Nanobody variants against a bacterial nucleotidyl transferase domain

This site on a bacterial polymerase nucleotidyl transferase domain-containing protein mixes acidic side chains with arginines and exposed hydrophobic groups. A binder has to cover the greasy parts while compensating any charged group that it takes out of water. The binder here is a nanobody of 121 residues. All structures and binding outcomes below are computed, and none has been measured at the bench.

Target sequence: MRPSEALSMHRARIREIALSHHVSGVRVFGSASRGEDGIDSDLDLLVEPTAQTTLMDIGAIRYELRTLLGIEVDVLTPAGLPLKFRDRVLREAVPL

Starting nanobody: QVQLVESGGGLVQAGGSLRLSCAASGFTVSTSIMGWYRQAPGKQRELVAAINTLGKIFYADFVKGRFTISRGNAKNTVYLQMNSLSVEDTAVYYCATRIRRPGRPTSVRYWGQGTQVTVSS

This is the structural model for those sequences.
Amino acid sequence: MRPSEALSMHRARIREIALSHHVSGVRVFGSASRGEDGIDSDLDLLVEPTAQTTLMDIGAIRYELRTLLGIEVDVLTPAGLPLKFRDRVLREAVPL
Amino acid sequence: QVQLVESGGGLVQAGGSLRLSCAASGFTVSTSIMGWYRQAPGKQRELVAAINTLGKIFYADFVKGRFTISRGNAKNTVYLQMNSLSVEDTAVYYCATRIRRPGRPTSVRYWGQGTQVTVSS
């Protein structure tokens, strides 16, 4: 299952899982957001942290989504994006 | 330094079998996405099989149950067992991985040099 297919099939559940872990928003970026993904691609997610967000929250989102979808999932915050690419990724990222 | 070295290619008669190996260094196979790709003359490189970090396996439709991807974690190696080969399977077979790198927003793909598989009728 390609990441873009996983998004199409499970959008609401993915959003629900992410938001249950003290983040205020979730967006998709990378090849899945552009429809350029293959079955060997990652699902790349960008989450908006709150004052309550911890590294355990980020890890839980990644683990639960990997388990649900059976695909590679990566979860980053805006501060976790490399500075060189941050502005581009933030403009390209699409809300779930 | 990431390196992938394929071996096990060669000449085989139609209906025959080959096992390809991909020895990896500079990263751990058991915690990485691993894949086999192939490229025939005049064609685009195409996915054959992949295995993700959860151990989930994906095959291209043309495989039709003939090939098996597996990992030898103790040897840091990935394999492709190819059975019931036909002339249409003639190609250079490449091992690949994708790795998160500092300074990159998404994972980076690395390729081996490839190993030639030639199926004669």

Numbering runs sequentially along each chain and follows no antibody scheme. Every change is made in the binder's recognition loops, CDR1 to CDR3, on the best design so far.

Arg100His changes a CDR3 arginine that forms salt bridges with target Asp42 and Asp74. If tested, it should come out behind the starting design, which is kept. The variant has no reliable modelled pose, so its contacts are unknown. Histidine is shorter and mostly neutral, which may suit these acidic surroundings less well.

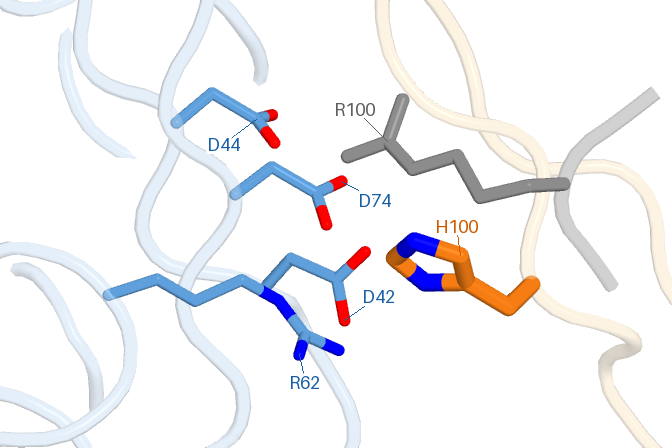
Arg100His near target Asp42, Asp44, Arg62 and Asp74, with the old side chain gray, the new one orange and target residues blue. Dashes in these pictures mark polar contacts in a single prediction; the description keeps to bonds found in a majority of the models.

Pro105Trp replaces a CDR3 proline resting against target Phe85. Once it is in place, the binder is predicted to bind about as before, and proline stays. Tryptophan reaches target Phe29, Leu76, Pro82 and Phe85, and the pose shifts. The cost of that rearrangement may cancel the wider hydrophobic contact.

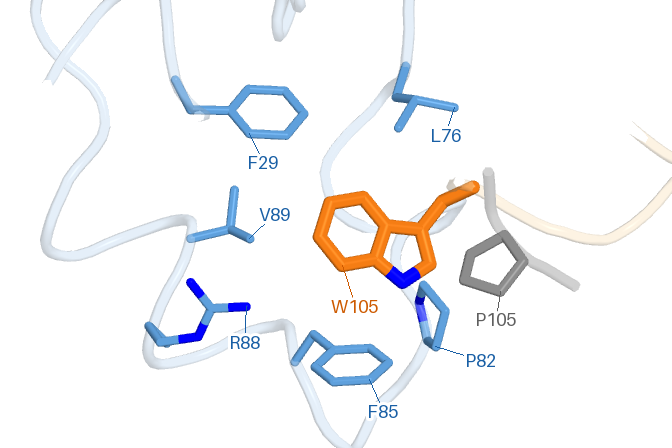
Pro105Trp near target Phe29, Leu76, Pro82 and Phe85, with the old binder laid onto the new pose.

Ile33Phe alters a CDR1 residue that lies against target Glu72. Compared with the starting design, it ranks about equally for predicted binding and is not kept. The ring sits on target Asp40 instead. Binder Ser107 gains a hydrogen bond to target Asp42, while binder Arg100 trades its Asp42 salt bridge for contact with target Leu76, perhaps an even exchange.

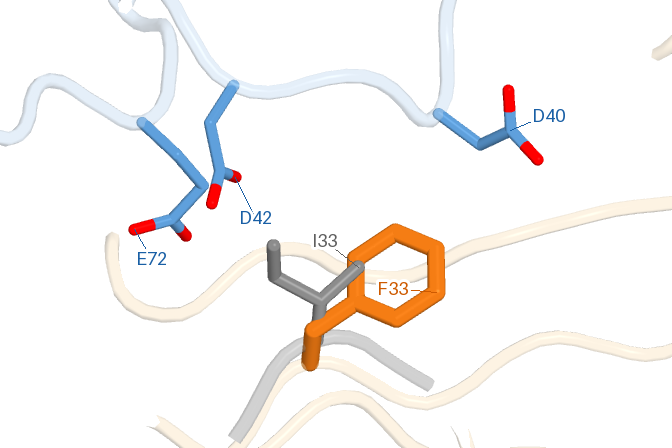
Ile33Phe with target Asp40, Asp42 and Glu72.

Phe58Leu changes the CDR2 ring that covers target Ile39. Swapped into the starting design, it is predicted to impair binding severely, and it is dropped. The complex cannot be modelled with confidence. Leucine is also hydrophobic, so the broad, flat shape of the ring probably matters.

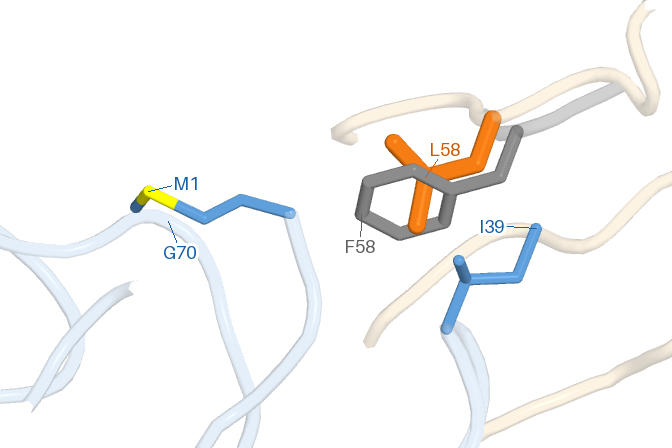
Phe58Leu with target Met1, Ile39 and Gly70.

Ile33Phe + Thr53Ser + Arg104Tyr spans all three loops. Binder Ile33 touches target Glu72, Thr53 hydrogen-bonds to target Arg66 and Glu72, and Arg104 grazes target Pro82 and Phe85. In a test, this design should come out far ahead of the start, and it becomes the best design so far. Phe33 lies on Asp40 of the target, Ser53 keeps side-chain and backbone hydrogen bonds to Glu72, and Tyr104 remains peripheral. Binder Ser107 gains a hydrogen bond to target Asp42, while Arg100 exchanges its salt bridges for contact with target Leu76. The gain cannot be assigned to one change, although Ile33Phe alone does little.

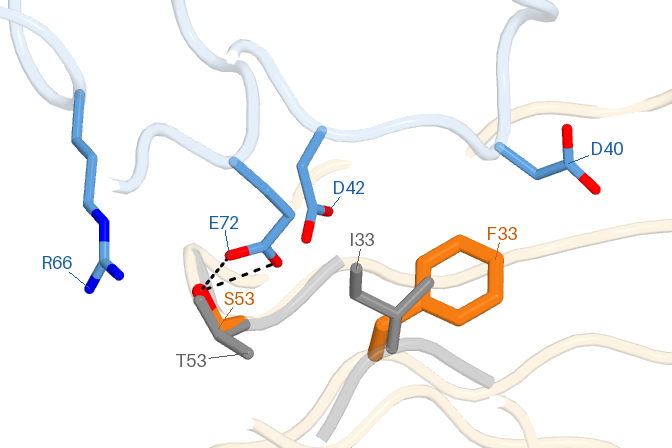
Thr53Ser and Ile33Phe with target Asp40, Asp42, Arg66 and Glu72.

Arg98Gly changes a CDR3 residue that hydrogen-bonds to the backbone of target Asp40 and pairs with target Asp42. With glycine there, the binder is expected to hold the target more loosely, so arginine stays. Gly98 makes no lasting contact, although binder Arg109 picks up a bond to the Asp40 backbone. Lost reach and charge, or a floppier loop, could be responsible.

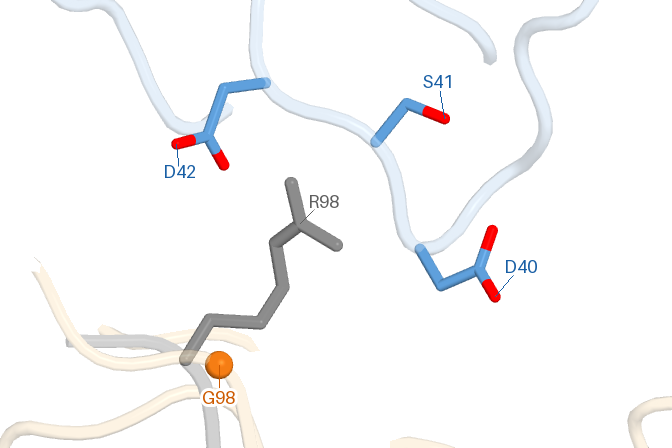
Arg98Gly with target Asp40, Ser41 and Asp42.

Ser53Asn + Arg100Val + Arg109Asn changes residues that respectively hydrogen-bond to target Glu72, touch target Leu76 and form a salt bridge with target Asp40. Against the best design so far, it ranks far lower for predicted binding and is set aside. No dependable pose emerges. Removing positive charge beside an acidic surface is a plausible cause, but the changes cannot be separated.

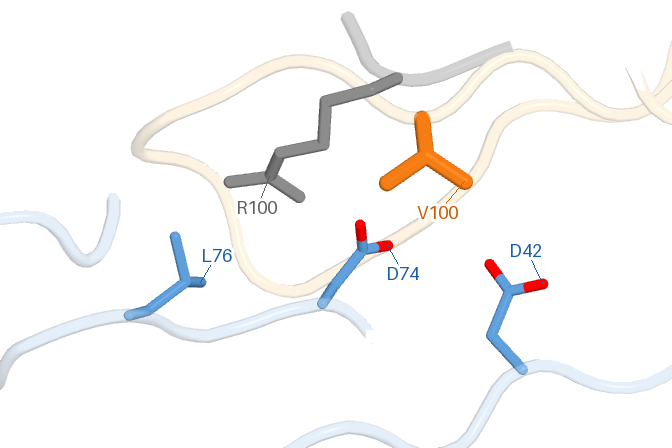
Arg100Val near target Asp42, Asp74 and Leu76, with the variant laid onto the earlier design's pose.

Ser32Ala + Ile99Val + Arg101Val alters CDR1 and CDR3 residues with no persistent target contact. Introduced together, the changes leave predicted binding about the same and are not carried forward. The new residues also stay clear of the target, which probably explains the tolerance. Binder Arg100 trades target Leu76 for a salt bridge with Asp74, and binder Tyr104 settles against target Phe85.

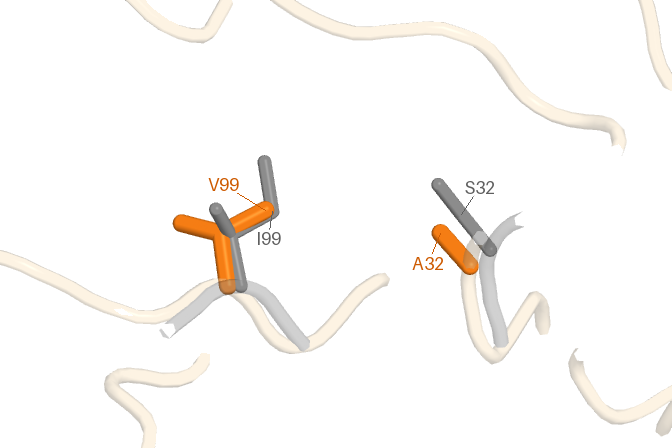
Ser32Ala and Ile99Val, with no target residue close enough to be drawn.

Ser107His replaces a CDR3 serine that hydrogen-bonds to target Asp42 and Asp74. If tested, it should fall behind the best design so far, so serine is retained. Histidine bonds to the same aspartates. Binder Ser53 gains a bond to target Arg66, and Arg100 leaves target Leu76 to pair with Asp74. These contacts do not explain the decline.

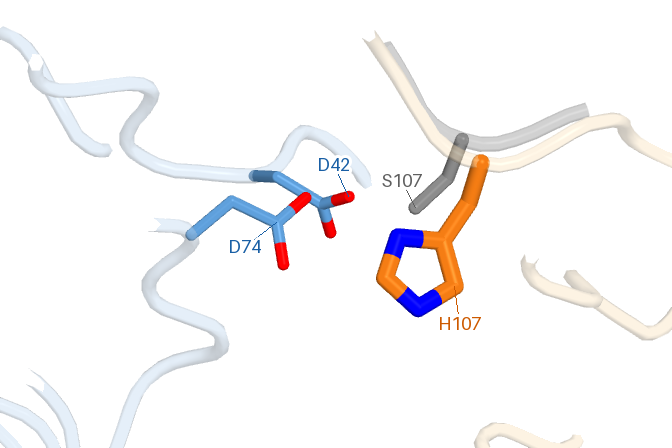
Ser107His with target Asp42 and Asp74.

Ser53Tyr changes the CDR2 residue whose backbone and side chain hydrogen-bond to target Glu72. Once tyrosine is in, predicted binding is much looser, and the change is dropped. The binder cannot be placed with any certainty. A residue held this close through its backbone probably has no room for a large ring.

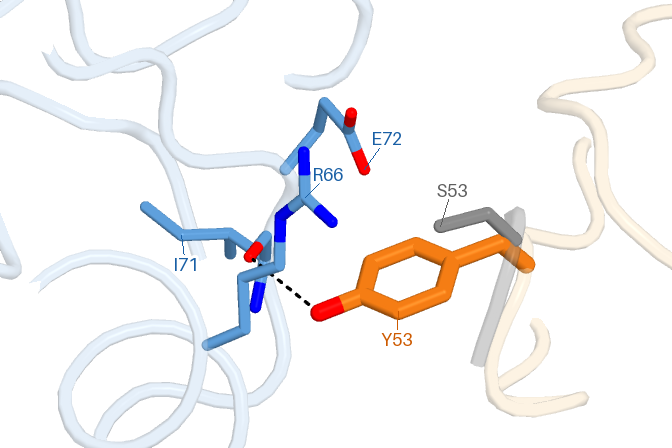
Ser53Tyr with target Arg66, Ile71 and Glu72.

In Phe33Val + Leu54Ile + Tyr104Ala, the old Phe33 rests on target Asp40, Leu54 lies against target Arg66 and Gly70, and Tyr104 skims target Pro82 and Phe85. Benchmarked against the best design so far, the variant ranks far lower for computed binding and is not kept. Val33 touches target Glu72, while Ile54 and Ala104 keep their predecessors' neighbours. Binder Tyr37 gains packing against Asp40, and binder Pro105 loses target Val89. Smaller or differently branched side chains may fit less well, but no single change can be blamed.

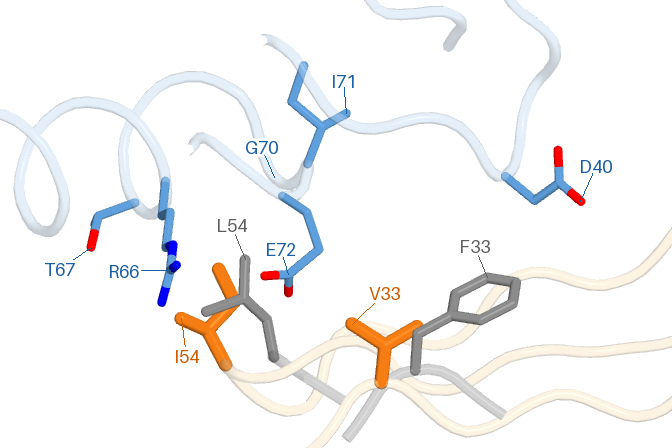
Leu54Ile and Phe33Val with target Asp40, Arg66, Gly70 and Glu72.

Phe58Tyr adds a hydroxyl to the CDR2 ring on target Ile39. Swapped in, it is predicted to boost binding, and this becomes the best design so far. Tyrosine preserves the aromatic contact with Ile39, and no new contact accounts for the gain. The hydroxyl may suit a partly solvated edge of the interface.

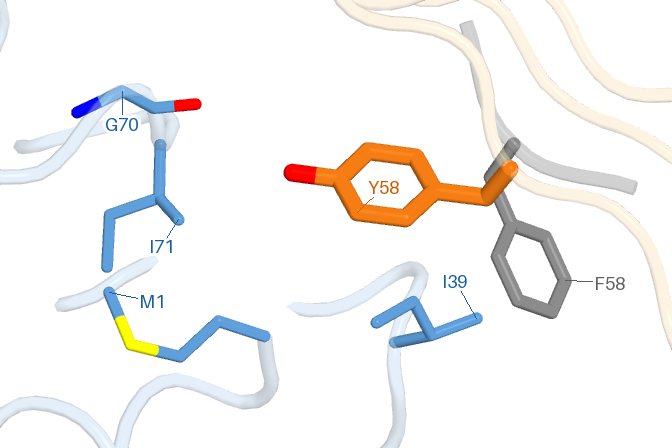
Phe58Tyr with target Met1, Ile39, Gly70 and Ile71.

Tyr104Arg restores the starting residue where tyrosine only brushes target Pro82 and Phe85. In a test it should come out about level with the best design so far, and tyrosine stays. Arginine lies against Phe85, while binder Pro105 loses contact with Pro82. Either long side chain, with its flat end group, may serve at this rim.

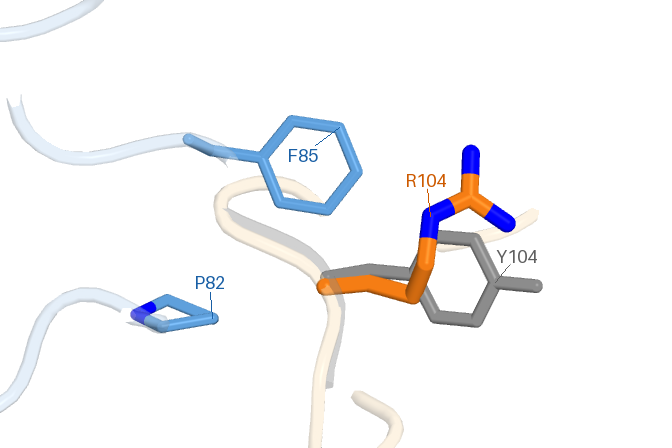
Tyr104Arg with target Pro82 and Phe85.

Ser53Thr + Arg98Lys + Tyr104Ser involves CDR2 and CDR3. Binder Ser53 hydrogen-bonds to target Glu72, Arg98 engages target Asp40, Ser41 and Asp42, and Tyr104 lightly meets target Pro82 and Phe85. With these changes made, the binder is expected to bind more loosely, and none is kept. Thr53 retains the Glu72 bonds and adds packing, Lys98 holds Asp40 and Asp42 but not Ser41, and Ser104 stays marginal. Binder Thr106 loses target Phe29. Lost packing may contribute, though the responsible change is unresolved.

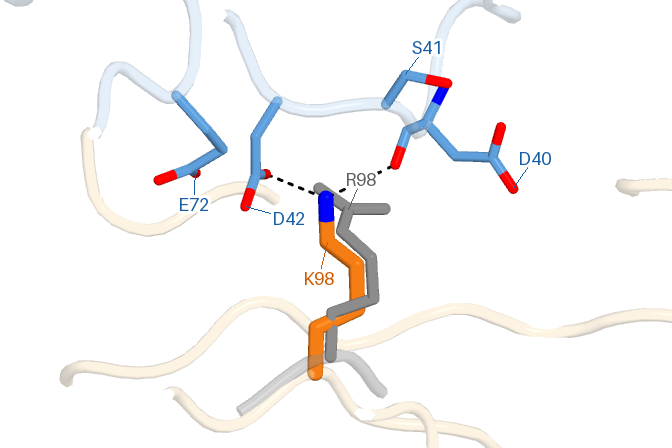
Arg98Lys with target Asp40, Ser41, Asp42 and Glu72.

Tyr58Met puts a flexible chain in place of the ring on target Ile39. Compared with the best design so far, it ranks lower for predicted binding, so tyrosine remains. Methionine still touches Ile39, binder Leu47 gains contact with target Asp40, and binder Thr106 loses target Phe29. As with leucine, hydrophobicity alone seems unable to replace an aromatic face.

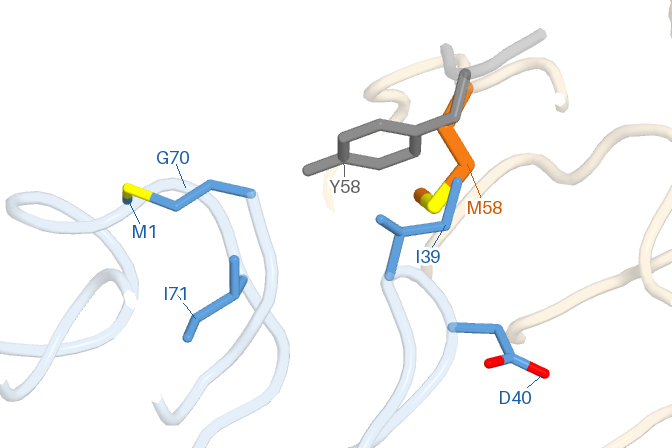
Tyr58Met with target Met1, Ile39, Asp40, Gly70 and Ile71.

Arg98Tyr replaces the arginine that bonds to the target's Asp40 backbone, touches Ser41 and forms a salt bridge with Asp42. Placed in the best design so far, it is predicted to impair binding greatly and is discarded. Tyrosine hydrogen-bonds to the Asp40 backbone and Asp42, and presses against those residues and target Glu72, which binder Phe33 now also touches. A rigid, neutral ring may shield these acids from water without offsetting their charge, which could be why it fares worse than glycine.

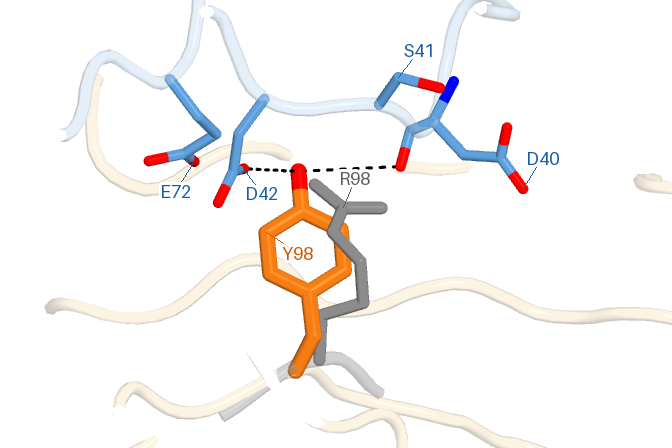
Arg98Tyr with target Asp40, Ser41, Asp42 and Glu72.

Phe33Trp enlarges the CDR1 ring lying on target Asp40. If tested, it should trail the best design so far, and it is not retained. Tryptophan spans target Asp40 and Glu72, but binder Leu54 loses target Gly70 and binder Pro105 loses target Pro82. Its bulk may ease the other loops away from the surface.

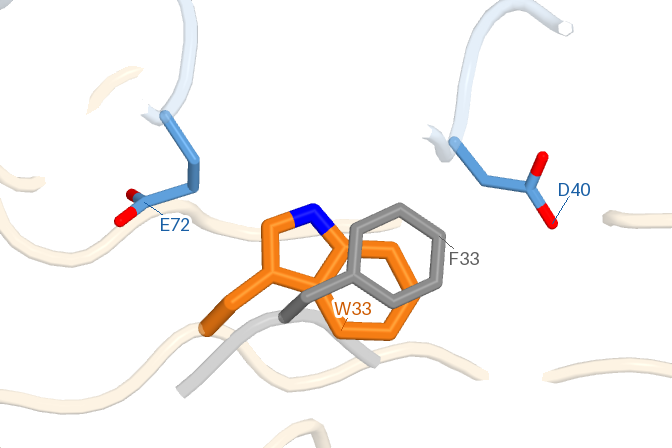
Phe33Trp with target Asp40 and Glu72.

Tyr104Ile changes the CDR3 residue at the fringe of target Pro82 and Phe85. Once isoleucine is there, modelled binding is looser, so tyrosine stays. Isoleucine makes the same glancing contacts, which leaves the result unexplained. Branching next to the backbone may alter the loop's preferred shape.

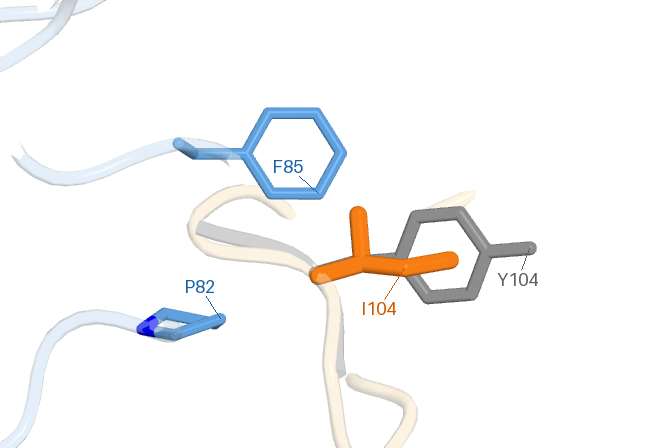
Tyr104Ile with target Pro82 and Phe85.

Phe33Ile returns the starting residue to the position where phenylalanine rests on target Asp40. Benchmarked against the best design so far, it ranks higher for predicted binding and is carried forward. Isoleucine keeps the Asp40 contact. Binder Ser53 gains a hydrogen bond to target Arg66 and Leu54 reaches target Ile71, while Arg98 loses its salt bridge with target Asp42. The smaller residue may let CDR2 sit closer. Since isoleucine and phenylalanine rank alike in the starting design, the preference appears to depend on the other changes.

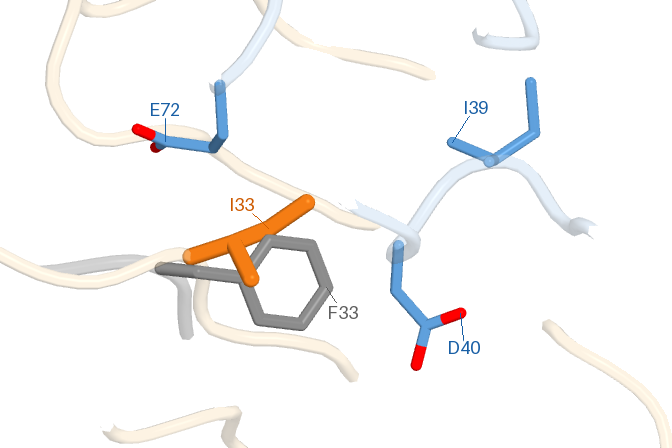
Phe33Ile with target Ile39, Asp40 and Glu72.

The best design overall differs from the start by Thr53Ser + Phe58Tyr + Arg104Tyr. Its predicted binding is far better than that of the start, and its interface is modelled with confidence.

Final nanobody: QVQLVESGGGLVQAGGSLRLSCAASGFTVSTSIMGWYRQAPGKQRELVAAINSLGKIYYADFVKGRFTISRGNAKNTVYLQMNSLSVEDTAVYYCATRIRRPGYPTSVRYWGQGTQVTVSS

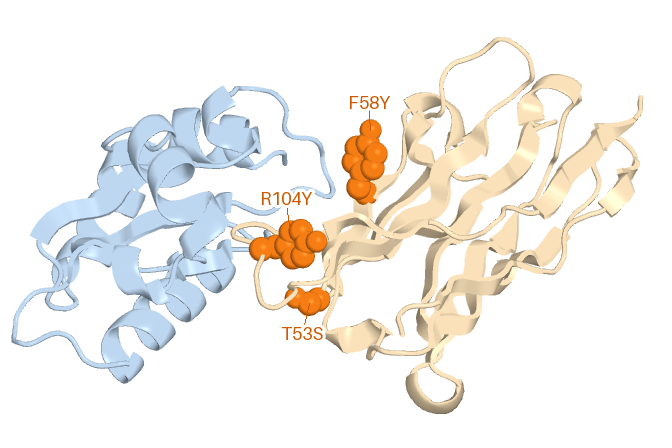
The whole final complex, with the target pale blue, the binder pale orange and side chains that differ from the start as orange spheres.

The predictions favor a closely fitted CDR2. Binder position 58 does best with an aromatic ring over target Ile39, preferably tyrosine. Position 53 suits a small hydroxyl residue that can hydrogen-bond to target Glu72 and Arg66, although serine is never compared with threonine in isolation. Beside it, binder Asn52, Leu54 and Lys56 gather around target Gly70. In this setting, isoleucine is the favored size at CDR1 position 33.

Facing the target's acids, the predictions favor keeping binder Arg98 and Arg109 at Asp40, Arg100 at Asp74 and a small Ser107 at Asp42, though Arg109 is changed only in combination. Binder Pro105 covers target Pro82, Phe85 and Val89, and neighbouring position 104 accepts tyrosine or arginine. The predictions argue against aliphatic residues at binder position 58, a large ring at 53, tryptophan at 33, isoleucine at 104, histidine at 107 and neutral replacements at 98 or 100. Extra contacts from a larger side chain do not by themselves improve predicted binding.